A binder at this site had to cover a broad patch of aromatic and aliphatic side chains while accommodating the charged groups at its rim and the backbone of an exposed strand. The target was a bacterial MORN repeat-containing protein, possibly a single domain of it, and the binder was a 64-residue minibinder. All structures and binding effects described here were predicted by computation, and none was measured in the laboratory.

Target sequence: MNEYLKKITDGDRISLLREDFLQEGEGTIAFPDGGSYTGSFHPGRFSGSGKYTWPDEAVYNGQWEDGLPNGTGWMILPDGRIYDGEWRDGMPHGTGTETLAEGGRYDGEWLMGQKSGKGMMIFADGKKYDGEWDHDVCHGQGTLHFADGSRYTGIWKDGDFFGKGTLTLASGSSFEGEWKGEEFIMH

Starting binder sequence: SIDPFDTIEIILLFLQSGESFEVETSSGKTYTVIYEINEDGNPVFVIKDEDGKVLKRIILDFNQ

This is the structural model for those sequences.
């Protein structure tokens, strides 16, 4: 996603905007590399509502400020990944939904383009993680749910187990334990 | 290495079976689970990859 967003501020494209789109209004500009923008302008910059298409068919459609995605919008990548939500300074921010190419989905908080804060991930295989995130990984309190109604609730650190956790079977029976290195000690 | 989500899936399975087995998790990966008794007399389930490398140990310390 960052590589696409860096292209928006490319100097050759900025020069075209300054020469051809100095006036406020709406229009379409096609770039030499095959990409395009259709939408609103504030002199020299994409602004308001607009659709930006990259040469490889990636698309952003939504709000713009100072030539960057800002506000609400959606982006579709060539690999089938979709982000739909809030943006700040060209990055996912606040609340948003990411749909993965494989069919998984994240609904939750974002900071500086990364999953961070509270969020829920539904995986393609039917598992669900509901909890805290940091730098795109499970980090903090969280619950892993299985399709049969069983679950694991515990602390996560850098995407892995940390400390105490509770297993709850589909029957409702529960087991408490603690991770010590590669060992889980149930008591 | 083993994905934590696969680890929990395997733990849930052996809590129902209580014996050694092979398993393919919902992620499509295959593991071997070996039942052992440790020096303290506690059941231990050892999760191994396809090459026999030990990935995790689950110790059932219920008898205390």
């Amino acid at each position: 996603m960052n590589e696409y967003l860096k292209k928006i501020t490319d100097g050759d494209r900025i020069s075209l905007l300054r020469e051809d789109f100095l006036q406020e209004g709406e229009g379409t500009i096609a770039f030499p590399d095959g990409g395009s923008y259709t939408g609103s302008f504030h002199p020299g910059r994409f602004s308001g509502s607009g659709k930006y298409t990259w040469p490889d068919e990636a698309v952003y459609n939504g709000q713009w400020e100072d030539g960057l995605p800002n506000g609400t919008g959606w982006m579709i990548l060539p690999d089938g990944r979709i982000y739909d939500g809030e943006w700040r300074d060209g990055m996912p921010h606040g609340t948003g939904t990411e749909t993965l190419a494989e069919g998984g989905r994240y609904d939750g908080e974002w900071l500086m383009g990364q999953k961070s804060g509270k969020g829920m991930m539904i995986f393609a295989d039917g598992k669900k993680y509901d909890g805290e995130w940091d730098h795109d990984v499970c980090h903090g309190q969280g619950t892993l749910h299985f399709a049969d109604g069983s679950r694991y609730t515990g602390i996560w650190k850098d995407g892995d187990f940390f400390g105490k956790g509770t297993l709850t079977l589909a029957s409702g029976s529960s087991f408490e334990g603690e991770w010590k290195g590669e060992e889980f000690i149930m008591h | 290495s083993i994905d934590p989500f696969d680890t929990i899936e395997i733990i849930l399975l052996f809590l129902q079976s209580g014996e050694s087995f092979e398993v393919e998790t919902s992620s499509g990966k295959t593991y071997t689970v070996i039942y052992e008794i440790n020096e303290d007399g506690n059941p231990v389930f050892v999760i191994k990859d396809e090459d026999g490398k030990v990935l995790k140990r689950i110790i059932l310390d219920f008898n205390q």

In the starting model, the binder's first helix laid P4, F5, T7, I8, I11, L12 and L15 across a target surface that included F146, W156, F161, L167 and F175. The binder's fourth strand and the following loop ran alongside target residues E182 to M186, joined to them by backbone hydrogen bonds. Each round tested one replacement against the parent sequence, meaning the best design up to that point.

## Round 1: K56D

K56D caused a large predicted loss and was discarded. The lysine, in the binder's fourth strand, had rested against target W179 and formed a salt bridge with target E182. The aspartate variant could not be placed on the target with confidence. A short, negative side chain probably gave up the contact with the tryptophan and was repelled by target E182 and D160.

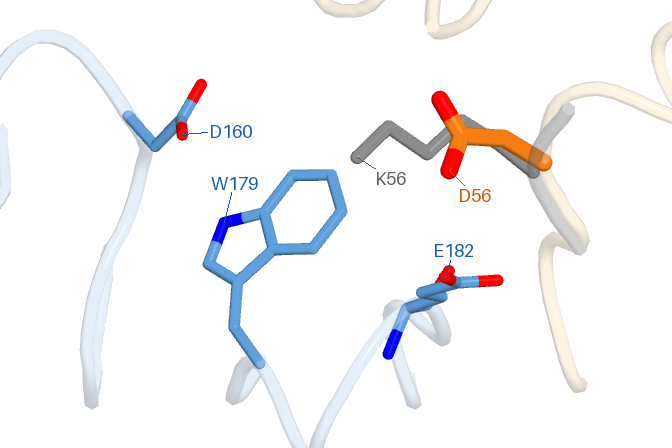
K56D beside target D160, W179 and E182, with the old side chain in gray, the new one in orange and target residues in blue. Only one of the repeated predictions is pictured each time, with dashes for its possible hydrogen bonds; the text follows the consensus of the predictions, so the two can differ.

## Round 2: K56R

K56R gave a better predicted binder. Arginine kept the lysine's contacts with target W179 and E182, added a salt bridge to target D160 and touched target F161. Its broad, flat guanidinium group can span carboxylates and lie against aromatic rings, which may have suited this acidic, aromatic corner. The variant became the parent sequence.

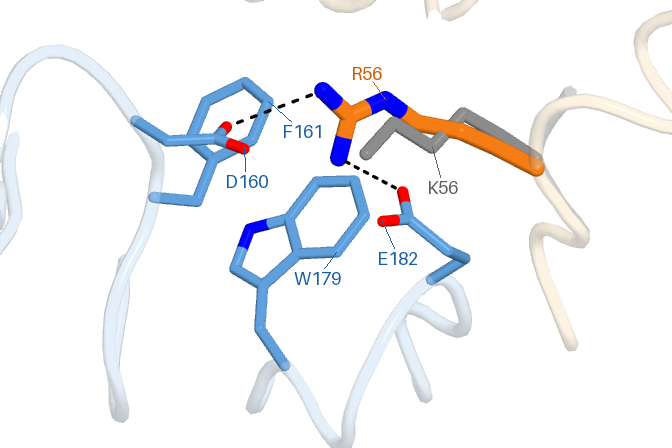
K56R with target D160, F161, W179 and E182.

## Round 3: F14I

A predicted gain followed F14I, which was carried forward alongside K56R. Neither side chain at this position in the first helix made lasting contact with the target. Elsewhere, binder I11 gained contact with target F184, while binder I58 lost contact with target M186. The smaller residue may have let the helix settle differently, but the contacts did not establish a cause.

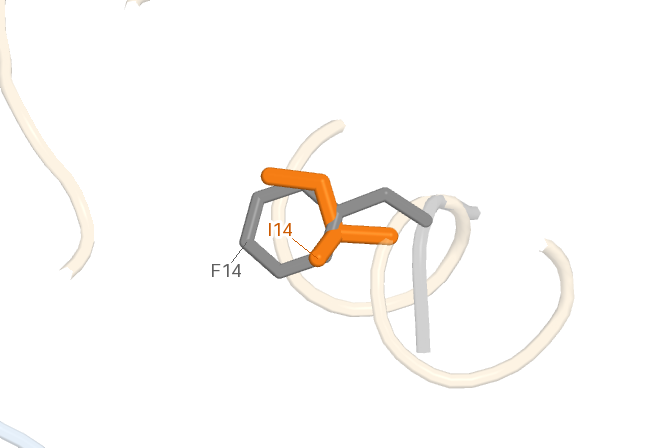
F14I, with no target residue close enough to be drawn.

## Round 4: V23T

V23T left predicted binding essentially unchanged and was not kept. Threonine put a hydroxyl in place of a methyl group in the binder's first strand, where neither residue engaged the target. Binder I8 lost its contact with target L144 at no evident cost.

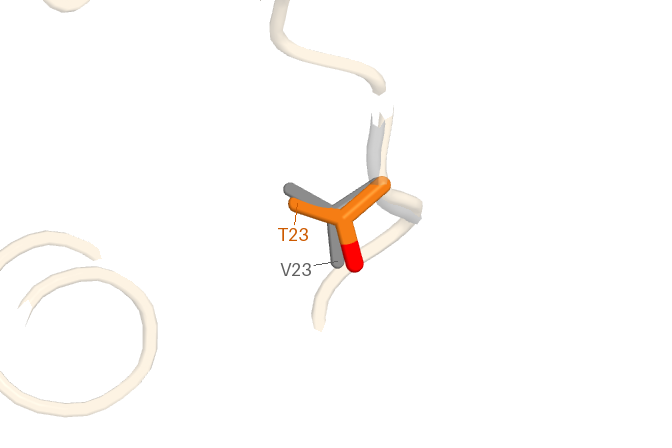
V23T, with no target residue near enough to show.

## Round 5: D51K

With D51K, the design was about as likely to bind as before, by the model, and the parent sequence stood. The replacement reversed a charge in a binder loop, but neither aspartate nor lysine had a regular partner on the target.

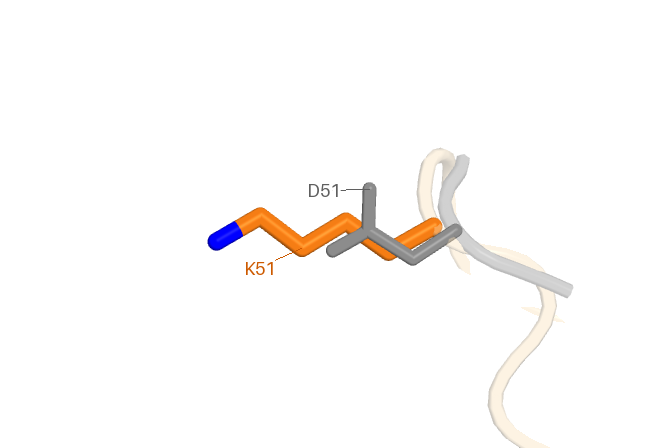
D51K, with no target residue within drawing range.

## Round 6: E50K

E50K produced neither a predicted gain nor a loss, and was set aside. This neighboring loop position also lay outside the interface with either side chain. Making the binder more positive apparently did little when the new charge had no target carboxylate to pair with.

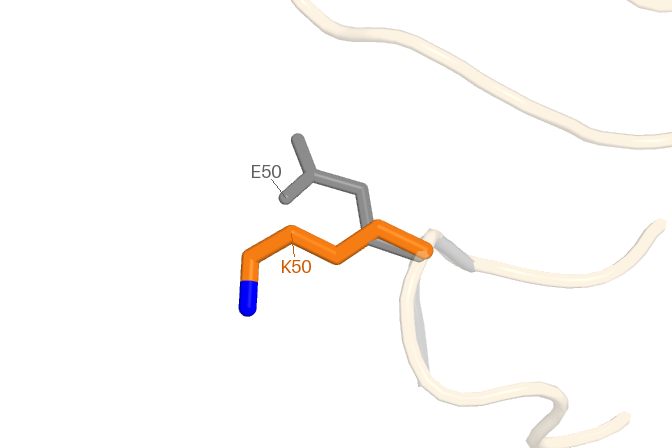
E50K, with no target residue close enough to appear.

## Round 7: T30K

The T30K variant was a comparable predicted binder and did not displace the parent sequence. Threonine in the binder's second strand had no persistent contact with the target, and the longer, charged lysine found none either.

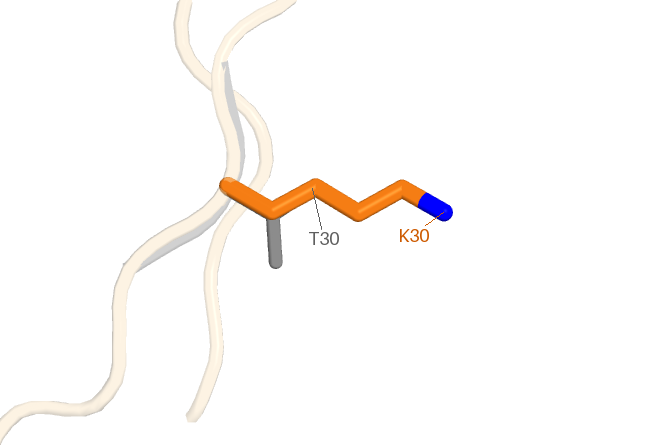
T30K, with no target residue near enough to be drawn.

## Round 8: N42L

N42L made no appreciable difference to predicted binding and was dropped. It exchanged a polar amide in the binder's third strand for a hydrophobic side chain of similar size. Both stayed clear of the target, so the leucine added no hydrophobic contact across the interface.

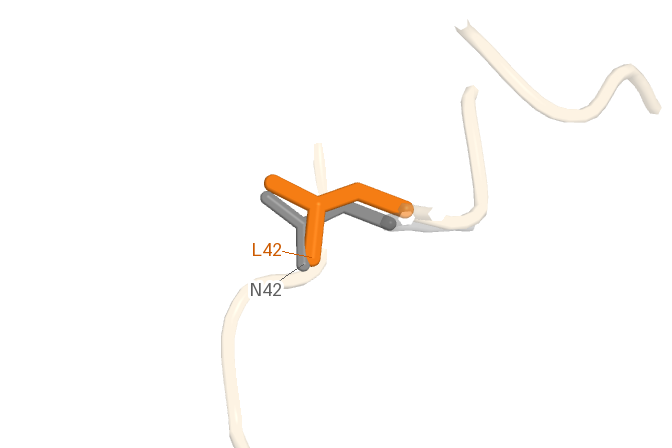
N42L, with no target residue in range of the close-up.

## Round 9: R56K

The reversion R56K was neutral in the prediction, and arginine was retained. Lysine held on to target W179 and E182 but gave up the salt bridge to target D160 and the contact with target F161. Binder I11 shifted from target F184 to L167 and W179.

This result qualified round 2, because with I14 present the extra contacts of arginine brought no clear advantage. Taken together, the variants at position 56 supported a long, positive side chain more firmly than they supported arginine in particular.

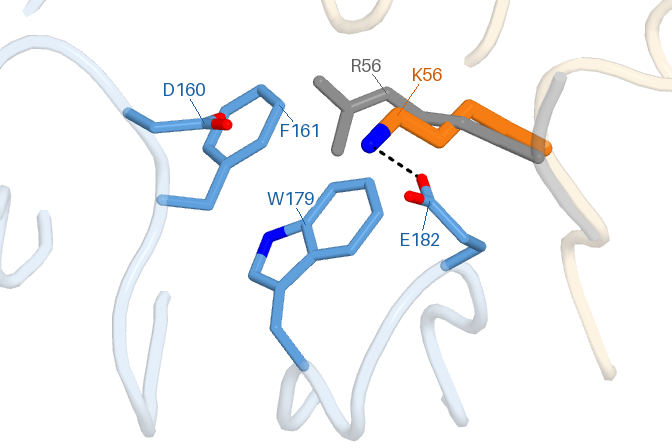
R56K with target D160, F161, W179 and E182.

## Round 10: F62Y

F62Y yielded an equivalent predicted binder and was not adopted. Phenylalanine, in the loop at the binder's C-terminal end, had lain against target F175, M186 and H187, whereas tyrosine held none of these consistently. Binder I11 again moved from target F184 to L167 and W179, and binder R56 lost its nonpolar contact with target E182. The unchanged outcome suggested that the ring at position 62 contributed little.

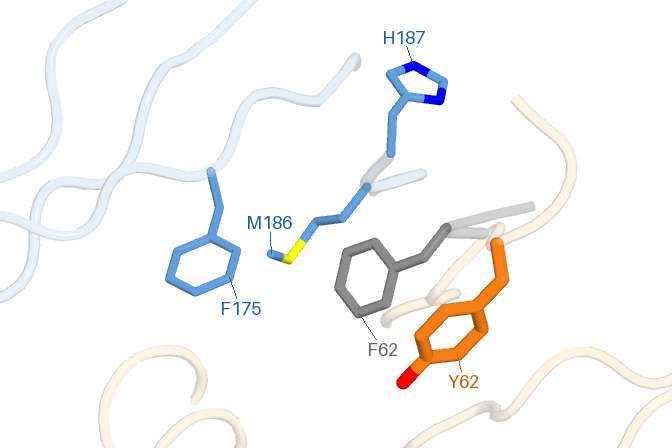
F62Y with target F175, M186 and H187.

## Round 11: D61N

Predicted binding held level after D61N, so the parent sequence stayed. Both residues formed a backbone hydrogen bond with target M186, an interaction that needs no side-chain charge, which probably explained the tolerance. Binder I11 picked up target W179, and binder R56 no longer lay as closely against target E182.

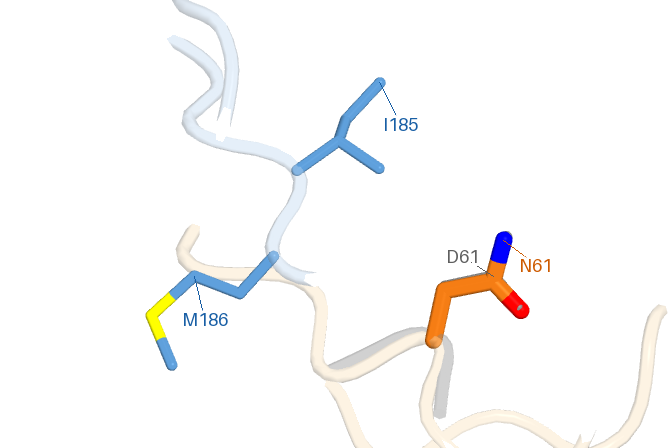
D61N with target I185 and M186.

## Round 12: L15F

By the model, L15F made the design no more or less likely to bind, and it was not carried forward. Leucine in the first helix had touched target F175 and M186. The larger phenylalanine kept both and reached target L167 and L169, but binder I58 lost contact with target F184. The site accepted either hydrophobic residue, and the gain in one place may have been offset in the other.

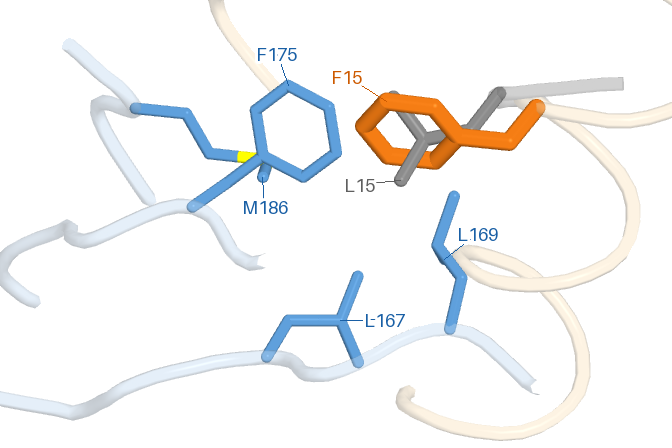
L15F with target L167, L169, F175 and M186.

## Round 13: L12I

L12I brought no clear predicted change, and leucine was kept. Isoleucine preserved this helix position's contacts with target F146 and L167 and exchanged target S150 for L169, while binder I8 lost target L144. The two isomers appeared to cover this largely nonpolar patch about equally well.

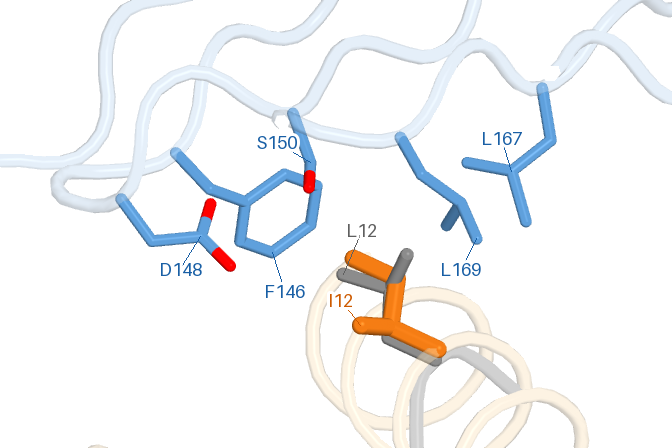
L12I with target F146, D148, S150, L167 and L169.

## Round 14: I58E

I58E made a far poorer predicted binder and was rejected. Isoleucine in the fourth strand had rested on target F184, and with glutamate the model found no reliable bound arrangement. The likely cause was a carboxylate forced against a hydrophobic surface, perhaps compounded by repulsion from the nearby target E182 and E183.

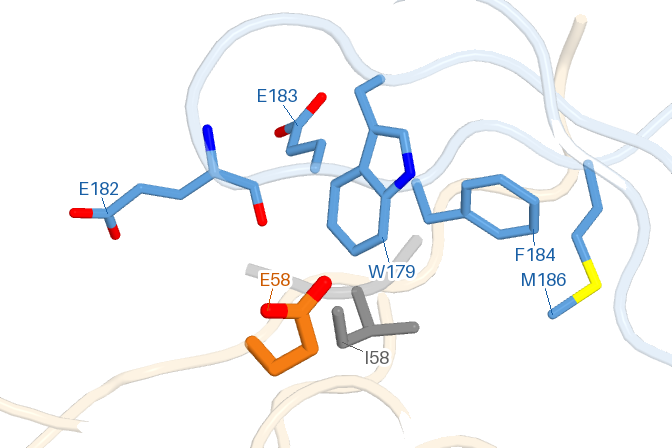
I58E with target W179, E182, E183, F184 and M186.

## Round 15: I11H

I11H left the design much less likely to bind, by the model, and was discarded. Isoleucine in the first helix had touched target F184, and histidine touched both F184 and L167, so lost contacts did not explain the result. The polar imidazole may have been costly to bury among nonpolar residues, or its rigid ring may have fitted poorly.

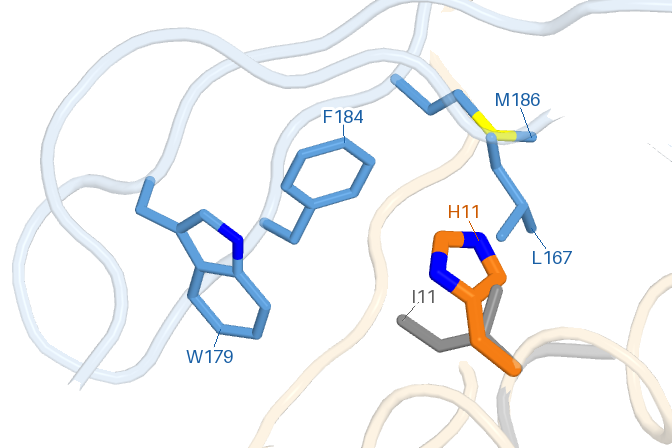
I11H with target L167, W179, F184 and M186.

## Round 16: F62G

The prediction was largely indifferent to F62G, and the parent sequence was retained. Removing the side chain abolished its contacts with target F175, M186 and H187, and binder I11 and R56 shifted as they had in round 10. Like the tyrosine variant, this pointed to a dispensable ring at the edge of the interface.

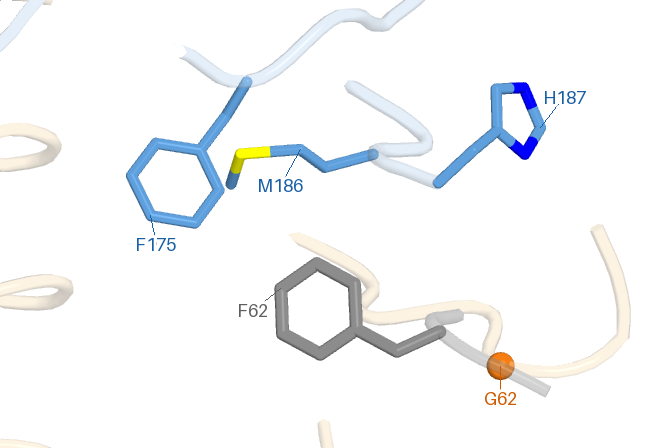
F62G with target F175, M186 and H187.

## Round 17: Q64I

Q64I gave a similar predicted binder and was not kept. The binder's terminal glutamine had only grazed target H187, and isoleucine formed no stable contact, so there was apparently little to lose.

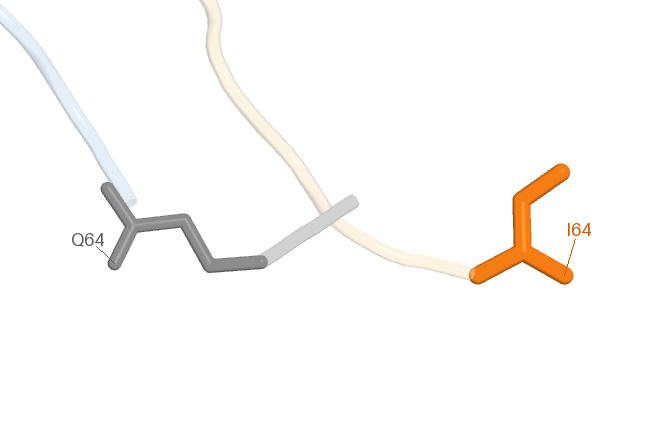
Q64I, with the old binder laid onto the new pose and no target residue close enough to be drawn.

## Round 18: I59P

A large predicted loss followed I59P, which was rejected. Isoleucine in the fourth strand had formed backbone hydrogen bonds with target F184 and M186 and lain against target E183 and I185. Proline kept only the contact with E183. Because it lacks an amide hydrogen and constrains the backbone, it probably broke the pairing between the strands.

The disturbance reached the helix, where binder P4, T7 and I8 lost target W156, W179 and L144, respectively. New contacts from binder I11 to target W179, binder Q16 to target L169 and binder R56 to the backbone of target E182 evidently did not compensate.

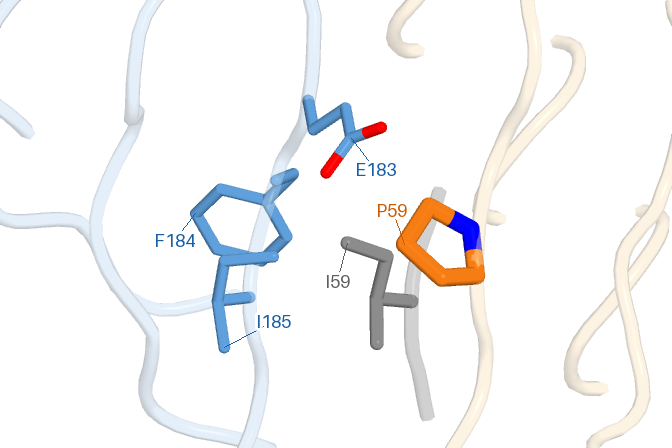
I59P with target E183, F184 and I185.

## The resulting design

The best design carried F14I and K56R. It was a better predicted binder than the starting sequence, and its interface was modelled with confidence.

Final binder sequence: SIDPFDTIEIILLILQSGESFEVETSSGKTYTVIYEINEDGNPVFVIKDEDGKVLRRIILDFNQ

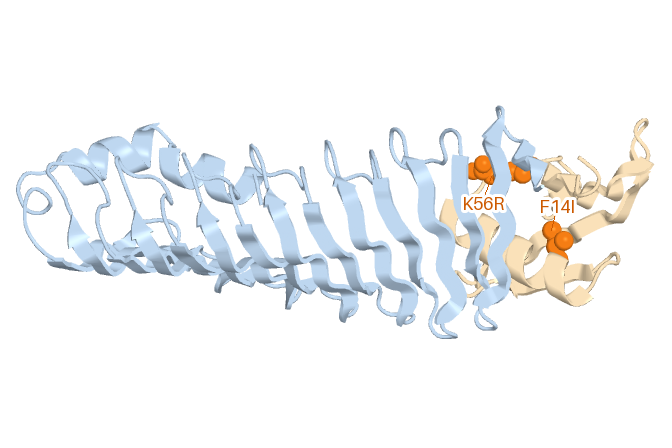
The whole final complex, with the target in pale blue, the binder in pale orange and the side chains that differ from the start as orange spheres.

## What the predictions favored

The predictions favored a hydrophobic helix beside a strand that paired with target residues E182 to M186. Binder R57, I59 and D61 supplied the backbone hydrogen bonds, and binder I11 and I58 supplied aliphatic cover for target F184. Positions 12 and 15 accepted the other hydrophobic residues tried. Position 56 called for a long, positive side chain near target D160, W179 and E182, with arginine ahead of lysine in only one of two comparisons. Isoleucine was preferred to phenylalanine at position 14, apparently through an indirect effect.

Binder P4, F5, T7, I8 and L60 completed the nonpolar contact, E9 formed a salt bridge with target K127, and S26 hydrogen-bonded to target D125 and K127. None of these was varied, so their importance remained untested. Replacements at positions 23, 30, 42, 50, 51, 61, 62 and 64 had little predicted effect. The changes to avoid, by the model, were an acidic residue at position 56 or 58, a polar ring at position 11 and proline within the paired strand.